The target is a Rap1a immunity protein domain-containing protein from Gammaproteobacteria.

Target sequence: MRTWVLLLLPFLCLGLSGHASARDLNGRYAVFGIGEGSCRDFLEARHGGGAELVLYEQWIAGHISAYNLLLAHTYNLLGDLTPTQLLTRIDAQCTRTPDRPFVQALARVLETLYGQRANFSRDAPSGWRQWLKAQQQRKGETEPSRERR

Starting minibinder: MTEEEYVQMLEEIYDAATPEEKQQLLSDVIAFYEETLRKLRINANDLEQFGDVMTPGAIAALEAETREFEEDARIQARMIEMLRRKMAAESQ

Structure prediction before any mutation:
Amino acid sequence: MRTWVLLLLPFLCLGLSGHASARDLNGRYAVFGIGEGSCRDFLEARHGGGAELVLYEQWIAGHISAYNLLLAHTYNLLGDLTPTQLLTRIDAQCTRTPDRPFVQALARVLETLYGQRANFSRDAPSGWRQWLKAQQQRKGETEPSRERR
Amino acid sequence: MTEEEYVQMLEEIYDAATPEEKQQLLSDVIAFYEETLRKLRINANDLEQFGDVMTPGAIAALEAETREFEEDARIQARMIEMLRRKMAAESQ
Repeated sequence: MRTWVLLLLPFLCLGLSGHASARDLNGRYAVFGIGEGSCRDFLEARHGGGAELVLYEQWIAGHISAYNLLLAHTYNLLGDLTPTQLLTRIDAQCTRTPDRPFVQALARVLETLYGQRANFSRDAPSGWRQWLKAQQQRKGETEPSRERR
Repeated sequence: MTEEEYVQMLEEIYDAATPEEKQQLLSDVIAFYEETLRKLRINANDLEQFGDVMTPGAIAALEAETREFEEDARIQARMIEMLRRKMAAESQ
């Protein structure tokens, strides 16, 4: 039996008091830094590489870090996506519409990730090689060195 | 480090571990292996879904990352097999 009417009543009462908008009253927002440009600017940096690409990568990382900090129930918006996989999806969005603002293409990609974002950190370190090194260090702490060489 | 050196390093850690730690080591490597397989599936799907709109450089980067994950999966599978073999020998 689907009884979703009970879920709607509390939202009607509380939802009216919780109207927070991420944008101004006209749906506008400011963008700073290299993310101000177009998709064409981003694609040129991708093809050319070098310092401009690094600036885009750092800008994107900061943008996602802000979402991780501010979005409810979000440890990592990327979930299982790597930075390389994220850039691939941004490339695809920007290639379809090169004249659109870069930040809009990025937002489109991030919207697709929201449902599978990580809500919690992993118990283990971020990578298996780092995990293995940590196990080796723990072994060294429980077997005191008899004079480290 | 070579694949053999990684497996050997884990074997040494296992040999020094308590029974509870031995079980946790196996559980952790299995979790890493499953994560690696998920990342491989993401790359395969993205190449299929977006390949016609990717630059050659983007394809090369995705393929390079896939090769790294394939190497990780091989090492992790060997680690799991080694741990299971040693645990089975100890339970006899």

Nothing here is measured in a lab: every structure and every outcome is a computed prediction.

The A58D variant is predicted to lose affinity for the target. Ala58, on the binder's third helix, only grazes the target's Arg46 and Asp91. An aspartate there adds bulk and puts a negative charge near Asp91, which may outweigh any attraction to Arg46. That is only an inference, since the variant has no reliably modelled binding pose. Ala58 stays.

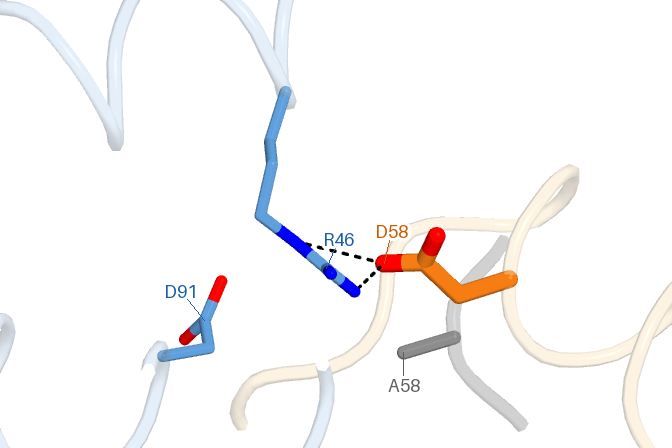
A58D near the target's Arg46 and Asp91, with the old side chain in gray, the new one in orange and target residues in blue. The close-ups each come from a single predicted structure, whose polar contacts are dashed; some don't hold up in repeat predictions, and the text doesn't count them.

Probably, L25Q together with F69R leaves the binder holding the target far less tightly. In the parent sequence, Leu25 on helix 2 rests against the target's Trp131 and Gln135, while Phe69 on helix 3 brushes its Thr82 and Gln85. Both mutations replace a hydrophobic side chain with a polar one, which could spoil the packing against the target or between the binder's own helices. The variant cannot be placed on the target with confidence, and neither mutation can be blamed separately. Both are dropped.

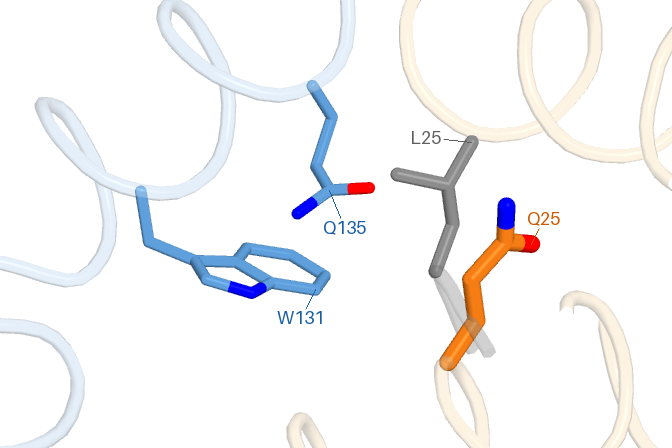
L25Q, with the target's Trp131 and Gln135.

With F32L installed, the design is expected to be an inferior binder. Phe32 on helix 2 lies against the target's loop residues Ala124 and Gly127 as well as Trp128 and Trp131 in the following helix. Leucine still reaches the tryptophans but loses the loop, and the hydrogen bond from the binder's Asp28 to Trp131 disappears too. The broad aromatic ring seems to fill this space in a way the smaller leucine cannot, so Phe32 is kept.

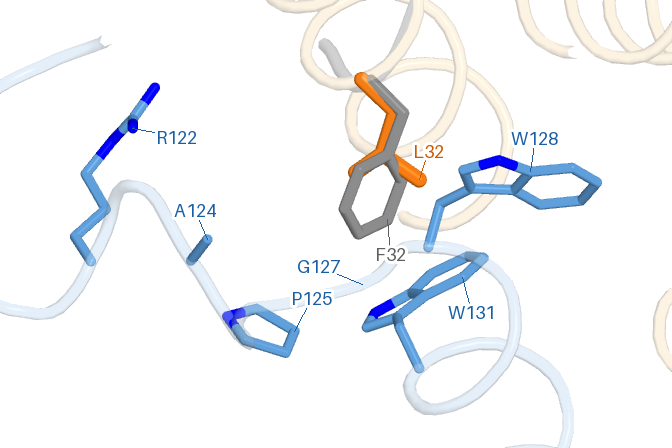
F32L beside the target's Ala124, Gly127, Trp128 and Trp131.

For D28I, predicted affinity falls below that of the parent sequence. Asp28, a turn away from Phe32 on helix 2, both touches the target's Trp131 and hydrogen bonds to it. Isoleucine keeps the touch but cannot accept a hydrogen bond, and the binder's Leu25 also loses contact with the target's Gln135. A tryptophan has an NH on its ring, and this position apparently does better by pairing with that group than by offering more hydrophobic surface. Asp28 remains.

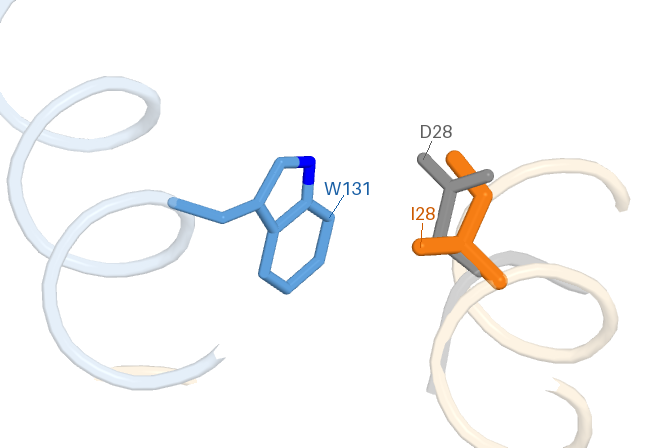
D28I next to the target's Trp131.

The form carrying M9R and E35R is modelled to grip the target about as tightly as the parent sequence. On helix 1, Arg9 lies against the target's Leu132 and Gln136, just as the methionine does. On helix 2, Glu35 forms a salt bridge with the target's Arg122 but sits close to the like charge of its Asp80. Arg35 switches partners, bridging to Asp80 and leaning on Pro125. A level result could mean that neither mutation matters or that their effects cancel. The pair is not adopted.

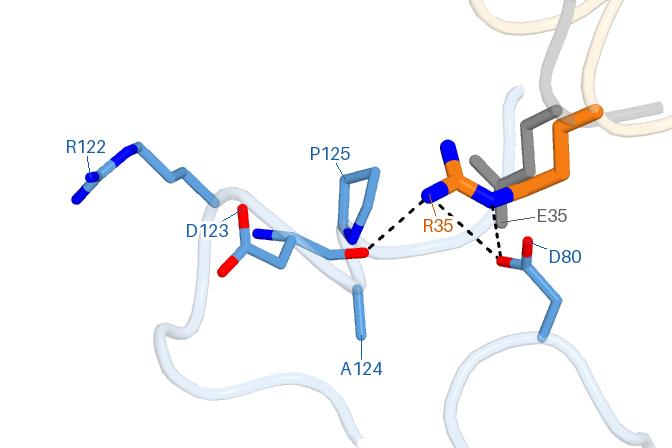
E35R, with the target's Asp80, Arg122 and Pro125.

E71S makes essentially no difference to predicted binding. Glu71 on helix 3 is only in marginal contact with the target's Arg129, and serine has no consistent contact at all. Opposite charges this loosely associated probably contribute little. With nothing gained, the parent sequence keeps its glutamate.

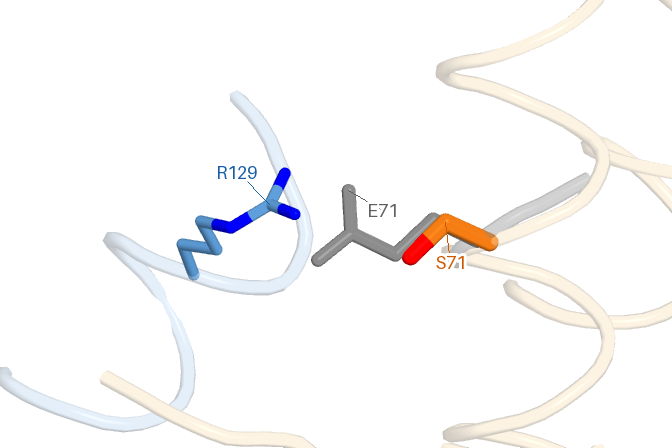
E71S near the target's Arg129.

The E35R variant, this time with no other mutation, is predicted to gain affinity. Once more the binder's Arg35 gives up the glutamate's salt bridge to the target's Arg122, forms one with Asp80 and rests on Pro125. The likely benefit is that a repulsion at Asp80 turns into an attraction. The comparison also suggests that M9R cancels this gain in the double variant, perhaps because a charged side chain is a poor neighbor for the target's Leu132. E35R joins the parent sequence.

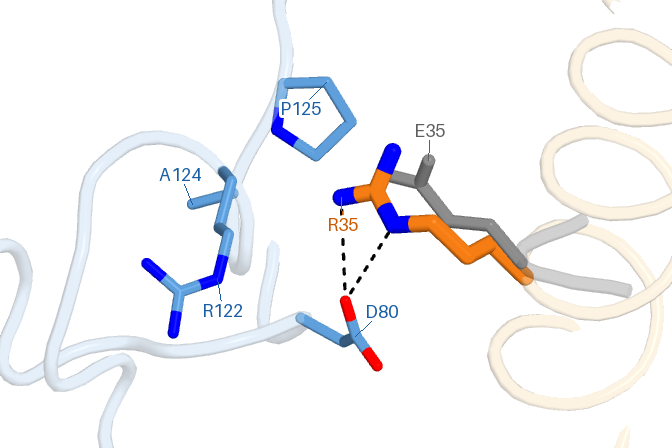
E35R among the target's Asp80, Arg122, Ala124 and Pro125.

Most likely, M9V with E12Y leaves the binder attached less tightly. Both sit on helix 1. Val9 still meets the target's Leu132 and Gln136, while Tyr12 loses the faint contact that Glu12 has with its Lys139. These small differences do not readily explain the loss. A short, branched valine may pack less fully than methionine and suit a helix less well, or the negative charge near Lys139 may matter. Neither mutation is retained.

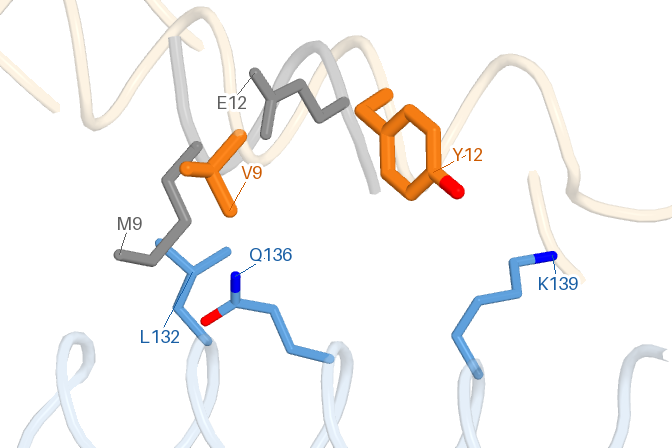
M9V and E12Y, with the target's Leu132, Gln136 and Lys139.

With D46W in place, the prediction is for a much poorer binder. Asp46 on helix 2 forms a salt bridge with Arg89 on a target helix. Tryptophan removes the charge and brings a large, rigid ring into the same spot, and no dependable pose emerges. Lost charge pairing, crowding or both could be responsible. The aspartate stays.

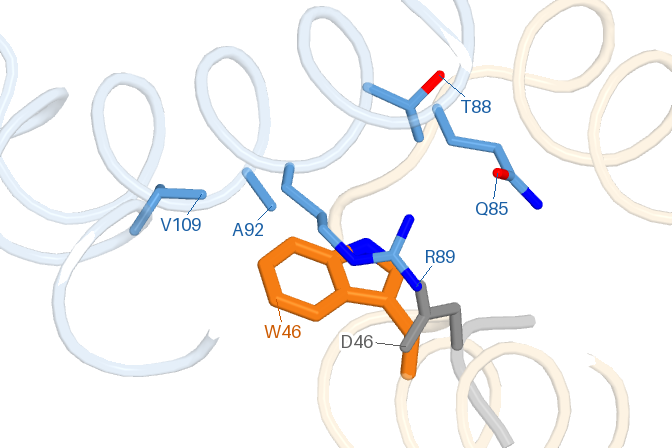
D46W beside the target's Gln85, Thr88, Arg89 and Ala92.

For D72S, computed affinity drops far below that of the parent sequence. Asp72 on helix 3 sits against the target's Trp128, hydrogen bonds to it and forms a salt bridge with Arg129. Serine is shorter and neutral, so it cannot replace the salt bridge and may not reach the tryptophan, though the variant's pose is too uncertain to tell. The contrast with the binder's Glu71 next door suggests that a well-placed carboxylate matters much more than nearby negative charge. Asp72 is kept.

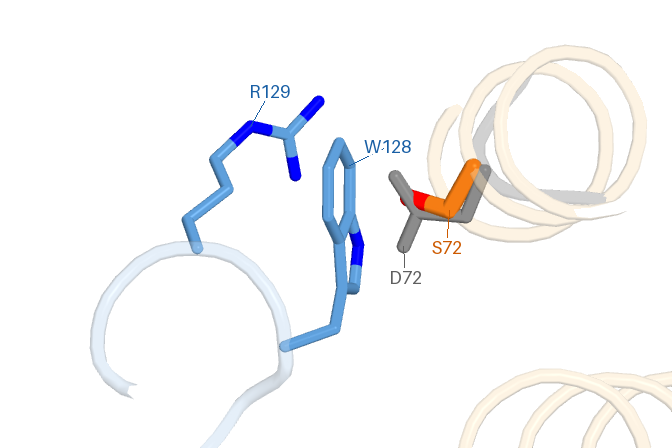
D72S near the target's Trp128 and Arg129, with the variant laid onto the pose of the parent sequence.

The K39R form is predicted to grip the target more tightly. Lys39 on helix 2 lies against the target's Thr82 and has a hydrogen bond involving backbone with Gln85. Arginine preserves both, and also packs against Asp80 and hydrogen bonds to its backbone. Meanwhile the binder's Arg35 shifts from resting on the target's Pro125 to hydrogen bonding with that residue's backbone. Since the charge is unchanged, the gain plausibly comes from the reach and extra donors of the guanidinium group. K39R is carried forward.

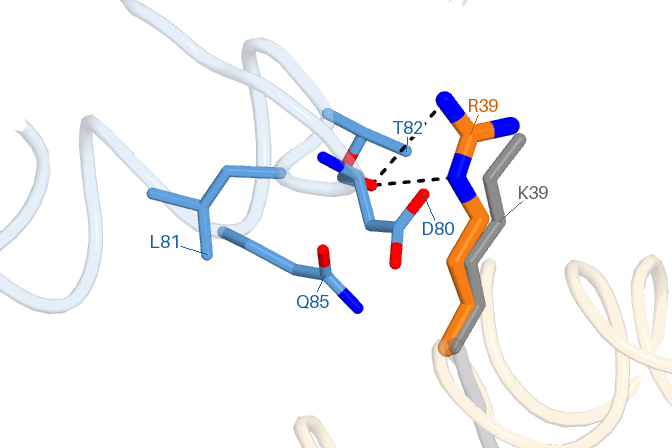
K39R, with the target's Asp80, Leu81, Thr82 and Gln85.

F50L combined with V53D makes predicted binding stronger. Both lie toward the end of helix 2, and Leu50 covers the target's Ala92 as the phenylalanine does. Asp53 keeps the valine's contact with Ala92 and its backbone hydrogen bond with Thr95, but trades packing on Thr95 for packing and a salt bridge with the target's Arg96.

The surroundings adjust too. The binder's Asp46 now packs against Arg89, and its loop residue Thr55 leaves the target's His47 to hydrogen bond with Asp91, while binder Met54 lets go of Thr88. The new salt bridge is a tempting explanation, but the smaller leucine could equally be letting this end settle better. Both mutations enter the parent sequence.

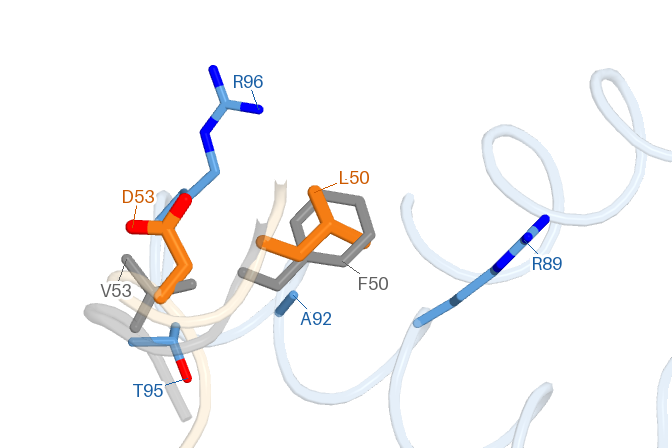
F50L and V53D facing the target's Arg89, Ala92, Thr95 and Arg96.

The variant with N43G and D53V is expected to keep roughly the affinity of the parent sequence. Asn43 on helix 2 touches and hydrogen bonds to the target's Gln85, which glycine hardly reaches. Restoring Val53 removes the salt bridge to the target's Arg96 but preserves the packing there.

Elsewhere, the binder's Arg38 and Ile42 gain packing on Asp80, and Met54 returns to Thr88. Against that, Arg35 loses its hydrogen bond to Pro125, Ile42 leaves Leu81 and Leu62 leaves Gln85. These shifts may balance out, but the result argues against crediting the previous gain to the Arg96 salt bridge alone. The parent sequence retains Asn43 and Asp53.

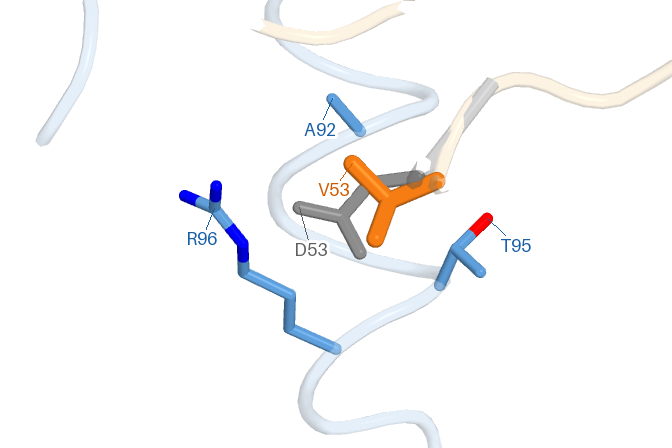
D53V, with the target's Ala92, Thr95 and Arg96.

Q76L probably leaves the binder holding on just as tightly. Glutamine and leucine at this helix 3 position both lie against the target's Trp128. They are similar in size, and the contact seems indifferent to whether the tip is polar. The mutation is not taken up.

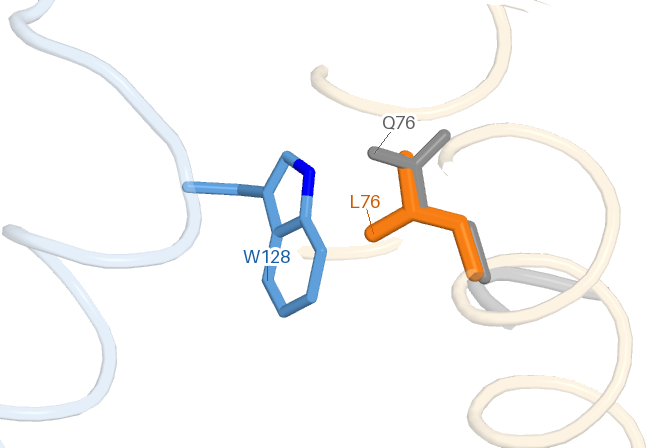
Q76L against the target's Trp128.

With M87L installed, the design is predicted to be an equivalent binder. Position 87, late in helix 3, has no lasting contact with the target as either residue, so little change is unsurprising from this conservative swap. Met87 stays.

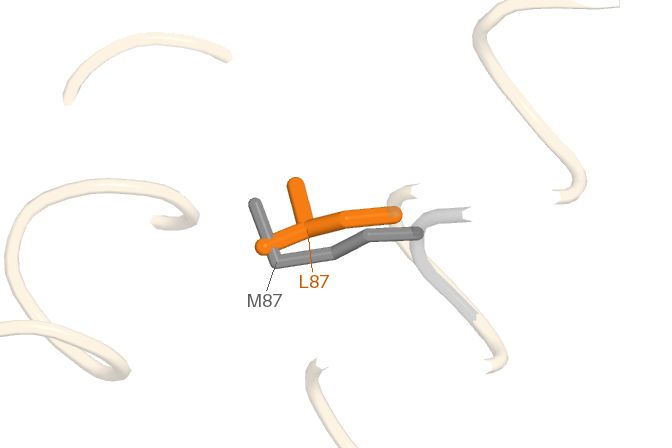
M87L, with no target residue close enough to be drawn.

The best design overall carries E35R, K39R, F50L and V53D. It has a confidently modelled interface and is predicted to bind far better than the starting minibinder.

Final sequence: MTEEEYVQMLEEIYDAATPEEKQQLLSDVIAFYERTLRRLRINANDLEQLGDDMTPGAIAALEAETREFEEDARIQARMIEMLRRKMAAESQ

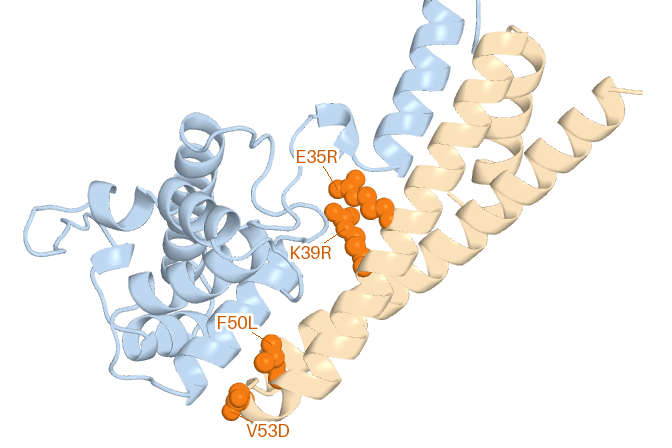
The final complex, with the target in pale blue, the binder in pale orange and the side chains that differ from the start as orange spheres.

The predictions favor a binder that surrounds the target's Trp128, Trp131 and Leu132 with hydrophobic side chains and adds precisely placed polar partners. On the binder, that means an aromatic Phe32, with Asp28 hydrogen bonding to Trp131 and Asp72 engaging Trp128 and Arg129. Tyr6, Met9, Leu10, Ile13, Leu25, Val29, Ile75 and Met79 supply further packing, although none is tested alone.

Around the target's Asp80, the predictions favor arginines at binder positions 35 and 39. Along the target helix running from Thr84 to Arg96, they favor Asp46 opposite Arg89, Ala58 near Asp91, and Leu50 with Asp53 near Ala92, though the need for a charge at 53 is unproven. Binder positions 71, 76 and 87 tolerate the substitutions tried.

The changes to avoid, on this computed evidence, are shrinking Phe32, replacing the aspartates at 28, 46 or 72, and placing an acid at 35 or 58, close to the target's own aspartates. Arginine at position 9 also looks unfavorable, as does making Leu25 and Phe69 polar together.